Interviewer: The target is a DUF306 domain-containing protein from Gammaproteobacteria: MKYTLSSAALLALLIFLPSATAQDSGATPLVGSWGGPLVIGEDDLGLIFNITMADGEYSASMISDGLGIYGMPADRVSLRGLSLTVIIRRLDVEFTGTLRFDEAGEELLRIDASWFQGSEMVPVVLRPVE

The starting design is an antibody Fv: VH: EVQLVESGGGLVQPGGSLRLSCAASEFTIRHYFMSWVRQAPGKGLEWVSVIGIFTNAYYADSVKGRFTISRDNSKNTLYLQMNSLRAEDTGVYYCARGRNLAFAYWGQGTLVTVSS VL: DIQMTQSPSSLSASVGDRVTITCQASQDIGDSLNWYQQKPGKAPKLLIFDAYKLMTGVPSRFSASGSGTDFTFTISSLQPEDIATYYCHQDDRLTSTFGQGTRLEIK

How does it sit?

Designer: Heavy-chain F33, I53, F54 and L101 cover a largely hydrophobic target surface including I40, L67, M72, L91 and V122. Heavy-chain R30 pairs with target D43, while light-chain aspartates pair with target R89 and R90. Numbering is sequential along each chain, and residues without a chain label are the target's. Every structure and binding change here is computed, with no measurement to confirm it.

Interviewer: Is heavy-chain L101R with light-chain D92E and L94I expected to enhance or reduce affinity?

Designer: Expected to reduce it greatly. No reliable binding pose emerges. An arginine replacing the leucine against M72, R90 and L91 might repel R90, but any of the substitutions could contribute.

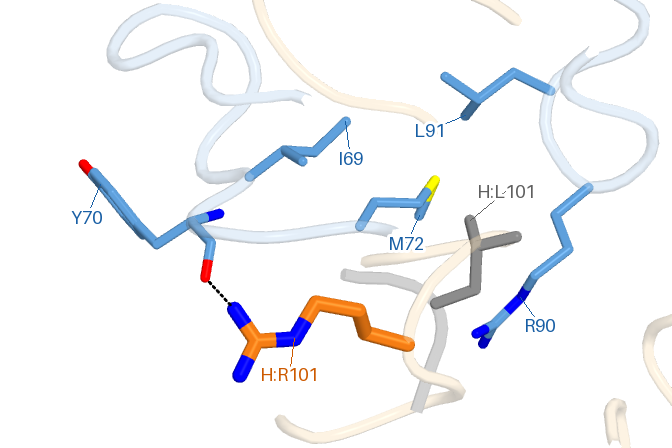
Heavy-chain L101R near M72, R90 and L91, with the old side chain gray, the new orange and target residues blue. Each close-up shows one of several predicted models, with close polar atoms joined by dashes; a bond that most other predictions lack is treated as absent in the text.

Interviewer: If we introduce light-chain D92Y, should the binder improve?

Designer: No, expect a decline. Tyrosine removes a like-charge approach to D75 but sacrifices the salt bridge with R89, which apparently matters more.

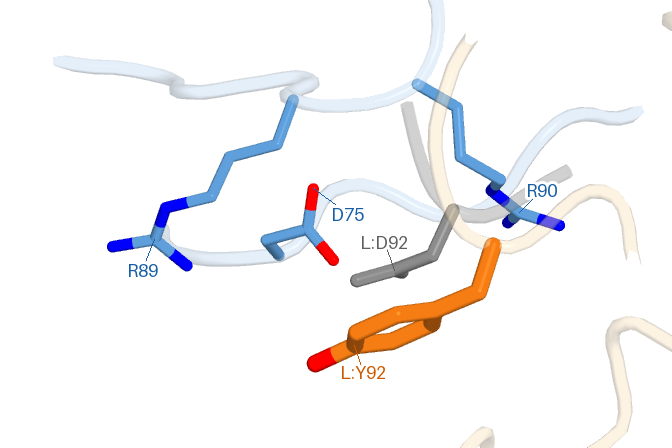
Light-chain D92Y near D75, R89 and R90.

Interviewer: What would you expect from heavy-chain F33Y?

Designer: Expect stronger binding, probably. The ring still rests against L91, and the added hydroxyl hydrogen-bonds to Q117, gaining a polar partner without giving up packing. This becomes the incumbent, the design that subsequent trials build on.

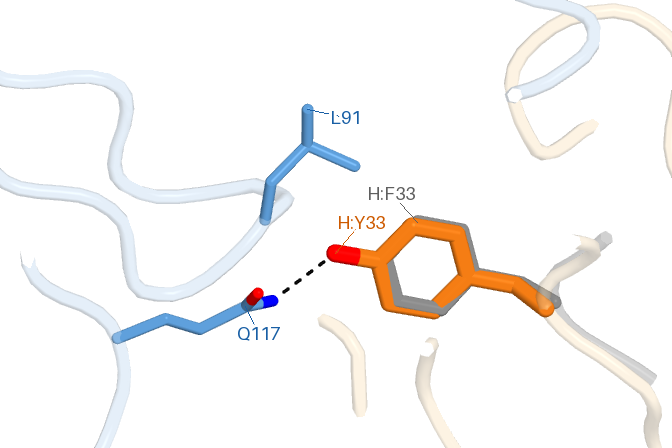
Heavy-chain F33Y near L91 and Q117.

Interviewer: Do heavy-chain I53R and N56Q with light-chain R93S enhance or reduce affinity?

Designer: They are predicted to reduce it sharply. The new arginine puts a charge among hydrophobic I40, L45 and L67, a likely cost. The glutamine only grazes D92, the serine gives up packing against R89, and heavy-chain Y58 loses its hydrogen bond to D92.

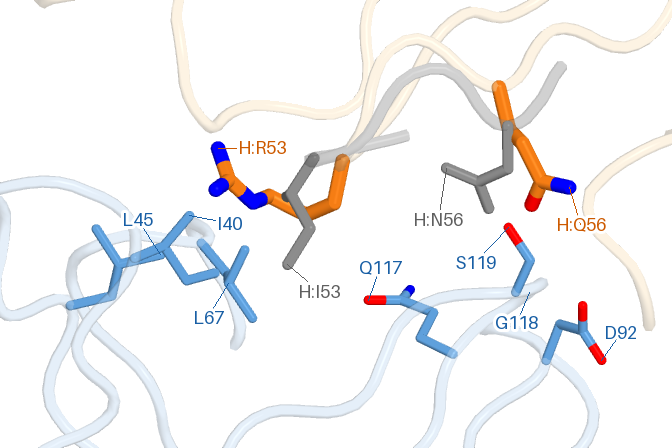
Heavy-chain I53R and N56Q near I40, L45, L67, D92 and Q117.

Interviewer: Should heavy-chain Y32H and F54H with light-chain D50S improve the binder?

Designer: No, expect a steep decline. Smaller, more polar histidines replace rings that lay against L67 and against I40 and V122. That may weaken packing, but the model finds no dependable pose from which to judge.

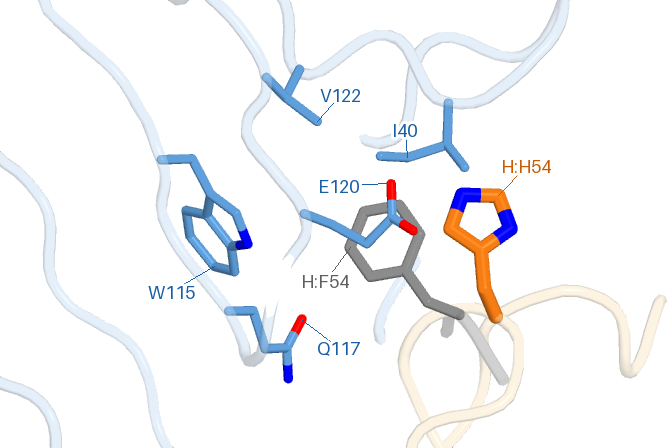
Heavy-chain F54H laid onto the incumbent's pose, near I40, Q117, E120 and V122.

Interviewer: What about heavy-chain L101D with light-chain D91V?

Designer: Expect weaker binding, likely. The aspartate touches R90 but abandons M72 and L91, while the valine forfeits a salt bridge to R90. Both losses plausibly count.

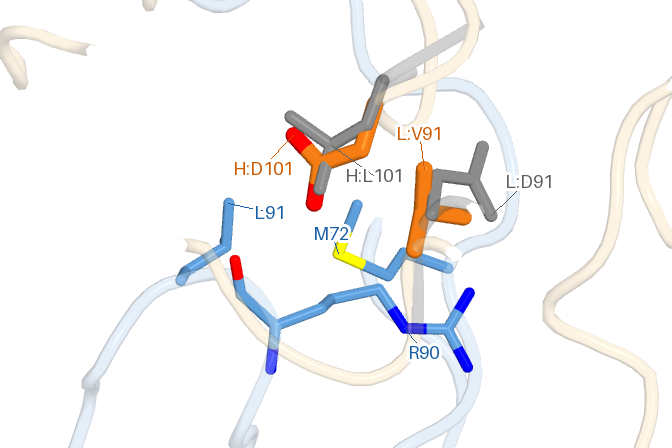
Heavy-chain L101D and light-chain D91V near M72, R90 and L91.

Interviewer: Are heavy-chain R30Q, H31F and Y33I enhancing or reducing?

Designer: Expected to be strongly reducing. The salt bridge and hydrogen bond to D43 both go, as does the hydrogen bond to Q117, and isoleucine scarcely reaches L91. Phenylalanine keeps the packing on D43 and L45, which seems insufficient.

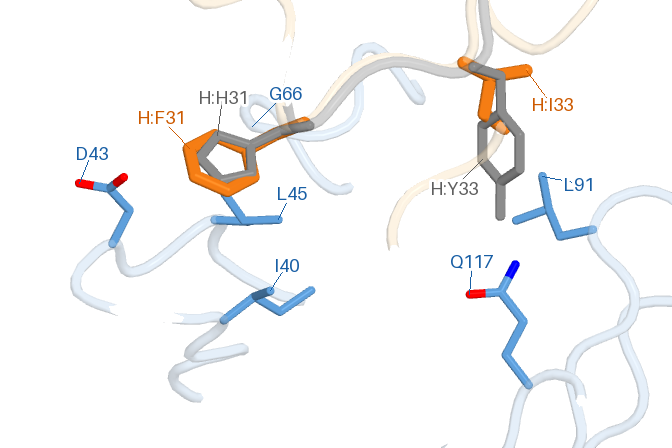
Heavy-chain H31F and Y33I near D43, L45, L91 and Q117.

Interviewer: If we combine heavy-chain R30Q and L101D, should we expect improvement?

Designer: No, expect a large decline. The aspartate now forms a salt bridge with R90, but the D43 bridge and the leucine's packing on M72 and L91 disappear. Heavy-chain N100 also loses its hydrogen bonds to the G68 and Y70 backbone.

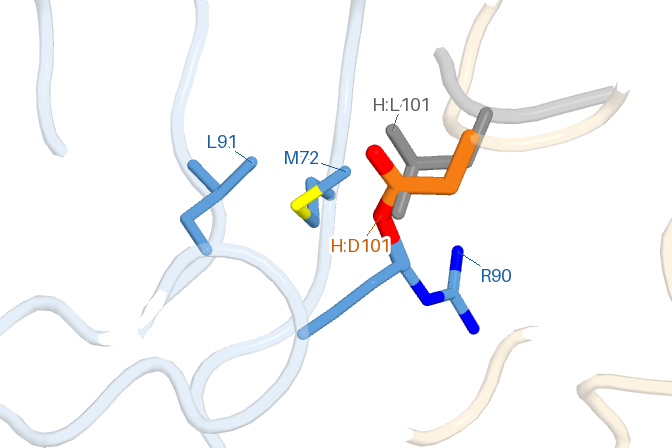
Heavy-chain L101D near M72, R90 and L91.

Interviewer: What would you expect from heavy-chain R99D?

Designer: Expect roughly unchanged binding. Aspartate keeps contact with Y70 and adds a hydrogen bond to it, but heavy-chain R30 loses its bridge to D43. Gains and losses may cancel, and the incumbent stays.

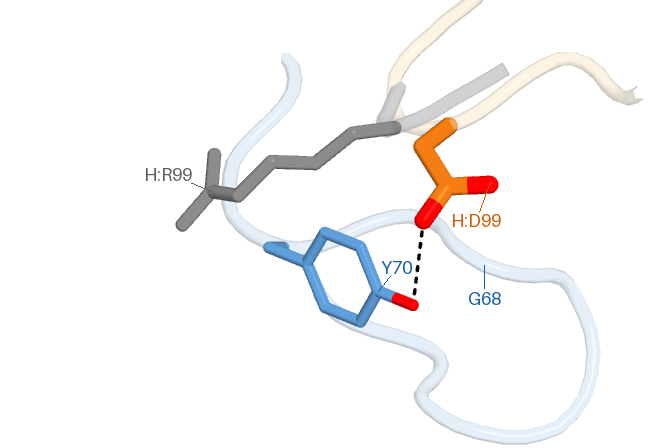
Heavy-chain R99D near G68 and Y70.

Interviewer: Which way do heavy-chain F54I and N100S move affinity?

Designer: They are expected to reduce it. Isoleucine retains E120 and V122 but loses I40 and Q117. Serine seems too short to replace asparagine along the G68 to M72 loop, where the hydrogen bonds to the backbone vanish.

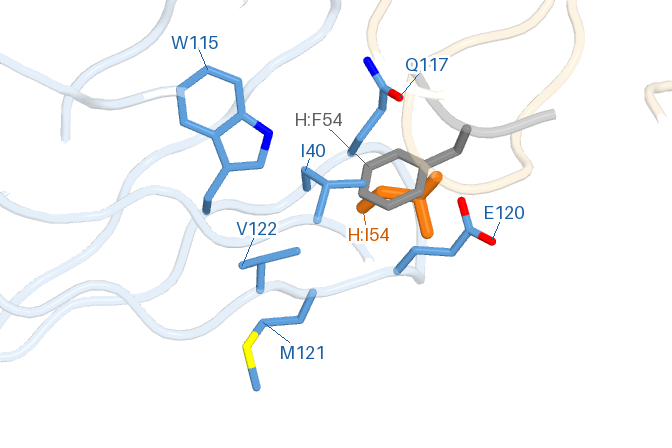
Heavy-chain F54I near I40, Q117, E120 and V122.

Interviewer: Should heavy-chain F54L with light-chain S32A improve the binder?

Designer: Yes, improvement expected, and both carry forward. Leucine keeps just E120 and V122, while alanine trades a hydrogen bond to R90 for packing. Heavy-chain T55 and Y33 gain hydrogen bonds to E120 and the L91 backbone, so the loops may settle better.

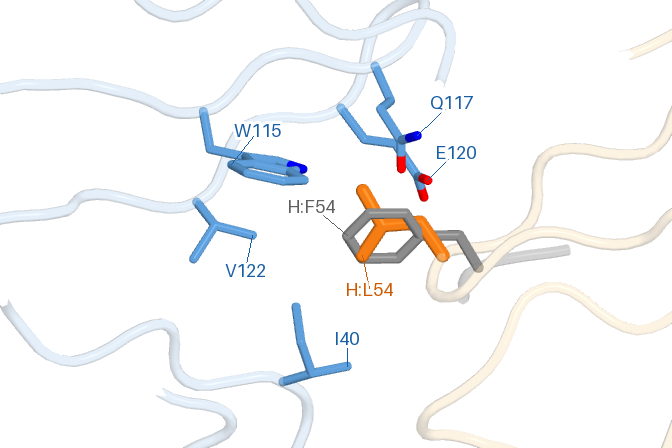
Heavy-chain F54L near I40, Q117, E120 and V122.

Interviewer: What happens with heavy-chain T55K, N56E and L101V?

Designer: Expect much weaker binding. Lysine loses threonine's hydrogen bonds to E120 without forming a salt bridge, and glutamate brings a like charge near that same residue. The shorter valine no longer reaches L91.

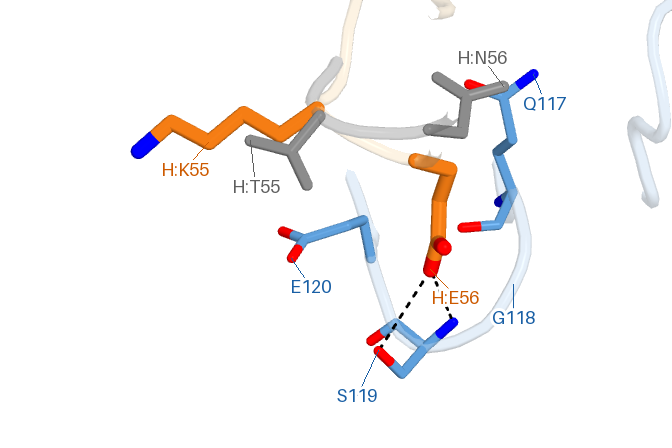
Heavy-chain T55K and N56E near Q117, G118 and E120.

Interviewer: Are heavy-chain H31N and L101M with light-chain D91S enhancing or reducing?

Designer: Expected to be enhancing, making this the incumbent. Asparagine preserves the D43 hydrogen bond and L45 contact, and methionine stays against L91. Yet methionine loses M72 and R90, and serine drops a salt bridge to R90, so the contacts don't explain the gain.

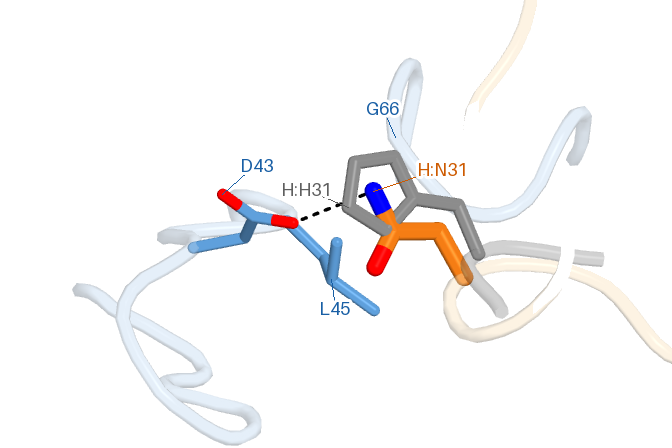
Heavy-chain H31N near D43, L45 and G66.

Interviewer: If we introduce heavy-chain T55A, R99D and N100Q, should the binder improve?

Designer: Yes, improvement expected, and all are kept. Glutamine maintains the hydrogen bonds to the G68, Y70 and G71 backbone and adds packing against Y70, to which the aspartate hydrogen-bonds. That may outweigh alanine's lost bond to E120. Heavy-chain R99D alone was neutral earlier, so credit belongs to the combination.

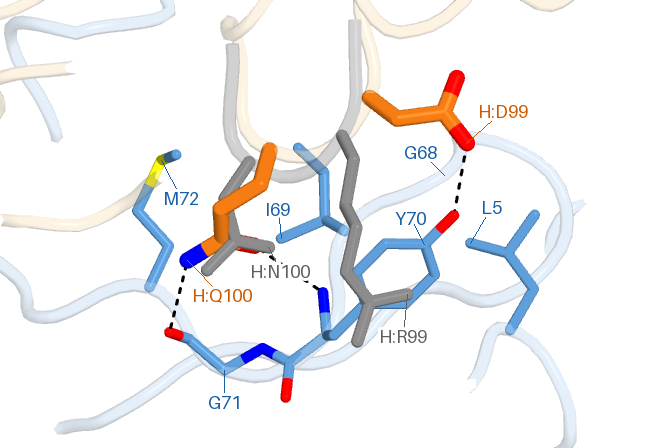
Heavy-chain R99D and N100Q near G68, Y70 and G71.

Interviewer: What would you expect from heavy-chain R30Q and Q100L with light-chain K53L?

Designer: Expect far weaker binding. Leucine at heavy-chain 100 touches I69, but its side chain cannot hydrogen-bond, and the bonds to that loop disappear. The new glutamine swaps the D43 salt bridge for a bond to the I40 backbone. Light-chain 53 has no lasting contact either way.

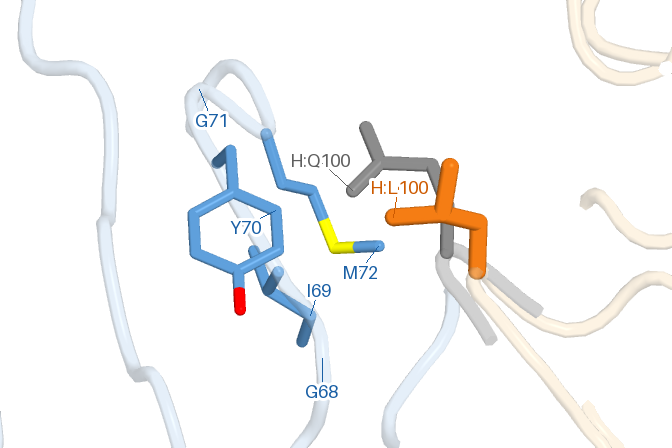
Heavy-chain Q100L near G68, I69, Y70 and G71.

Interviewer: Do heavy-chain N31W and I53T enhance or reduce affinity?

Designer: They are predicted to reduce it greatly. Tryptophan keeps the D43 hydrogen bond and also reaches G66, but threonine loses I40 and W115, retaining only L67. Thinner hydrophobic packing is a plausible cause, though the tryptophan isn't cleared.

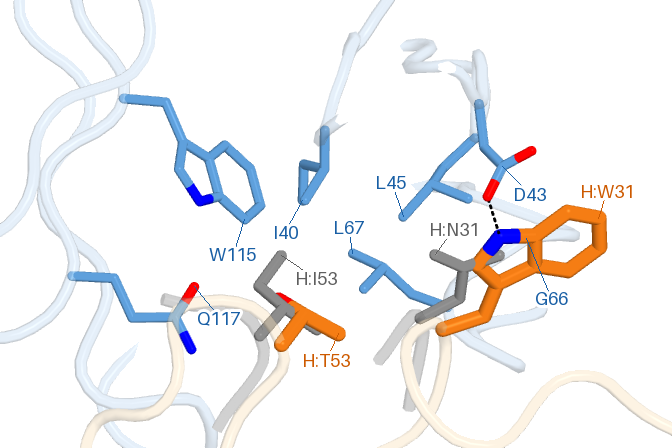
Heavy-chain N31W and I53T near I40, D43, L67 and W115.

Interviewer: Should restoring phenylalanine with heavy-chain L54F improve the binder?

Designer: No, expect a decline. The ring adds I40 and W115 to leucine's contacts with Q117, E120 and V122, but heavy-chain I53 loses W115. Perhaps the larger side chain crowds its neighbour.

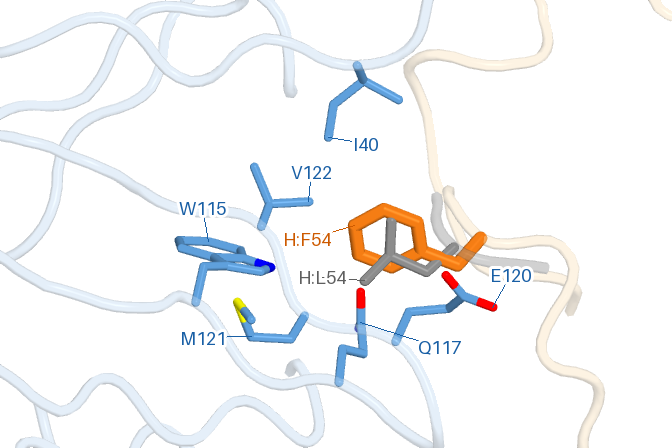
Heavy-chain L54F near I40, W115, Q117, E120 and V122.

Interviewer: Which design is best overall?

Designer: The incumbent, carrying heavy-chain H31N, F33Y, F54L, T55A, R99D, N100Q and L101M with light-chain S32A and D91S. It is predicted to bind far better than the start, with a confidently modelled interface. Its sequence is: VH: EVQLVESGGGLVQPGGSLRLSCAASEFTIRNYYMSWVRQAPGKGLEWVSVIGILANAYYADSVKGRFTISRDNSKNTLYLQMNSLRAEDTGVYYCARGDQMAFAYWGQGTLVTVSS VL: DIQMTQSPSSLSASVGDRVTITCQASQDIGDALNWYQQKPGKAPKLLIFDAYKLMTGVPSRFSASGSGTDFTFTISSLQPEDIATYYCHQSDRLTSTFGQGTRLEIK

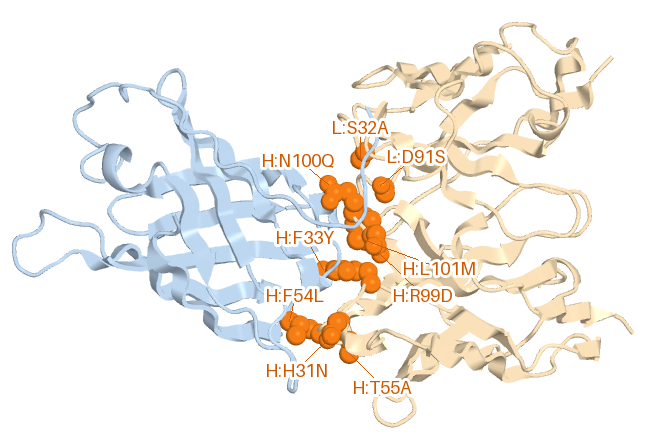
The final complex, target pale blue and binder pale orange, with side chains that differ from the start as orange spheres.

Interviewer: What does this target want from a binder?

Designer: The predictions favor a hydrophobic centre with well-placed polar partners around it. Single substitutions give the clearest support: tyrosine at heavy-chain 33 for L91 and Q117, leucine over phenylalanine at heavy-chain 54, and aspartate over tyrosine at light-chain 92 for R89.

Combined trials suggest keeping isoleucine at heavy-chain 53 against I40, L67 and W115, and leucine or methionine at heavy-chain 101 against M72 and L91. They also favor an amide side chain at heavy-chain 100 for the target loop's backbone, and arginine at heavy-chain 30 with asparagine at 31 for D43.

The predictions argue against charge at heavy-chain 53 or 101, an added acid near E120, and stripping hydrogen bonds from D43 or the G68 to G71 backbone, although those substitutions always came with others. Extra contacts alone don't guarantee better predicted binding.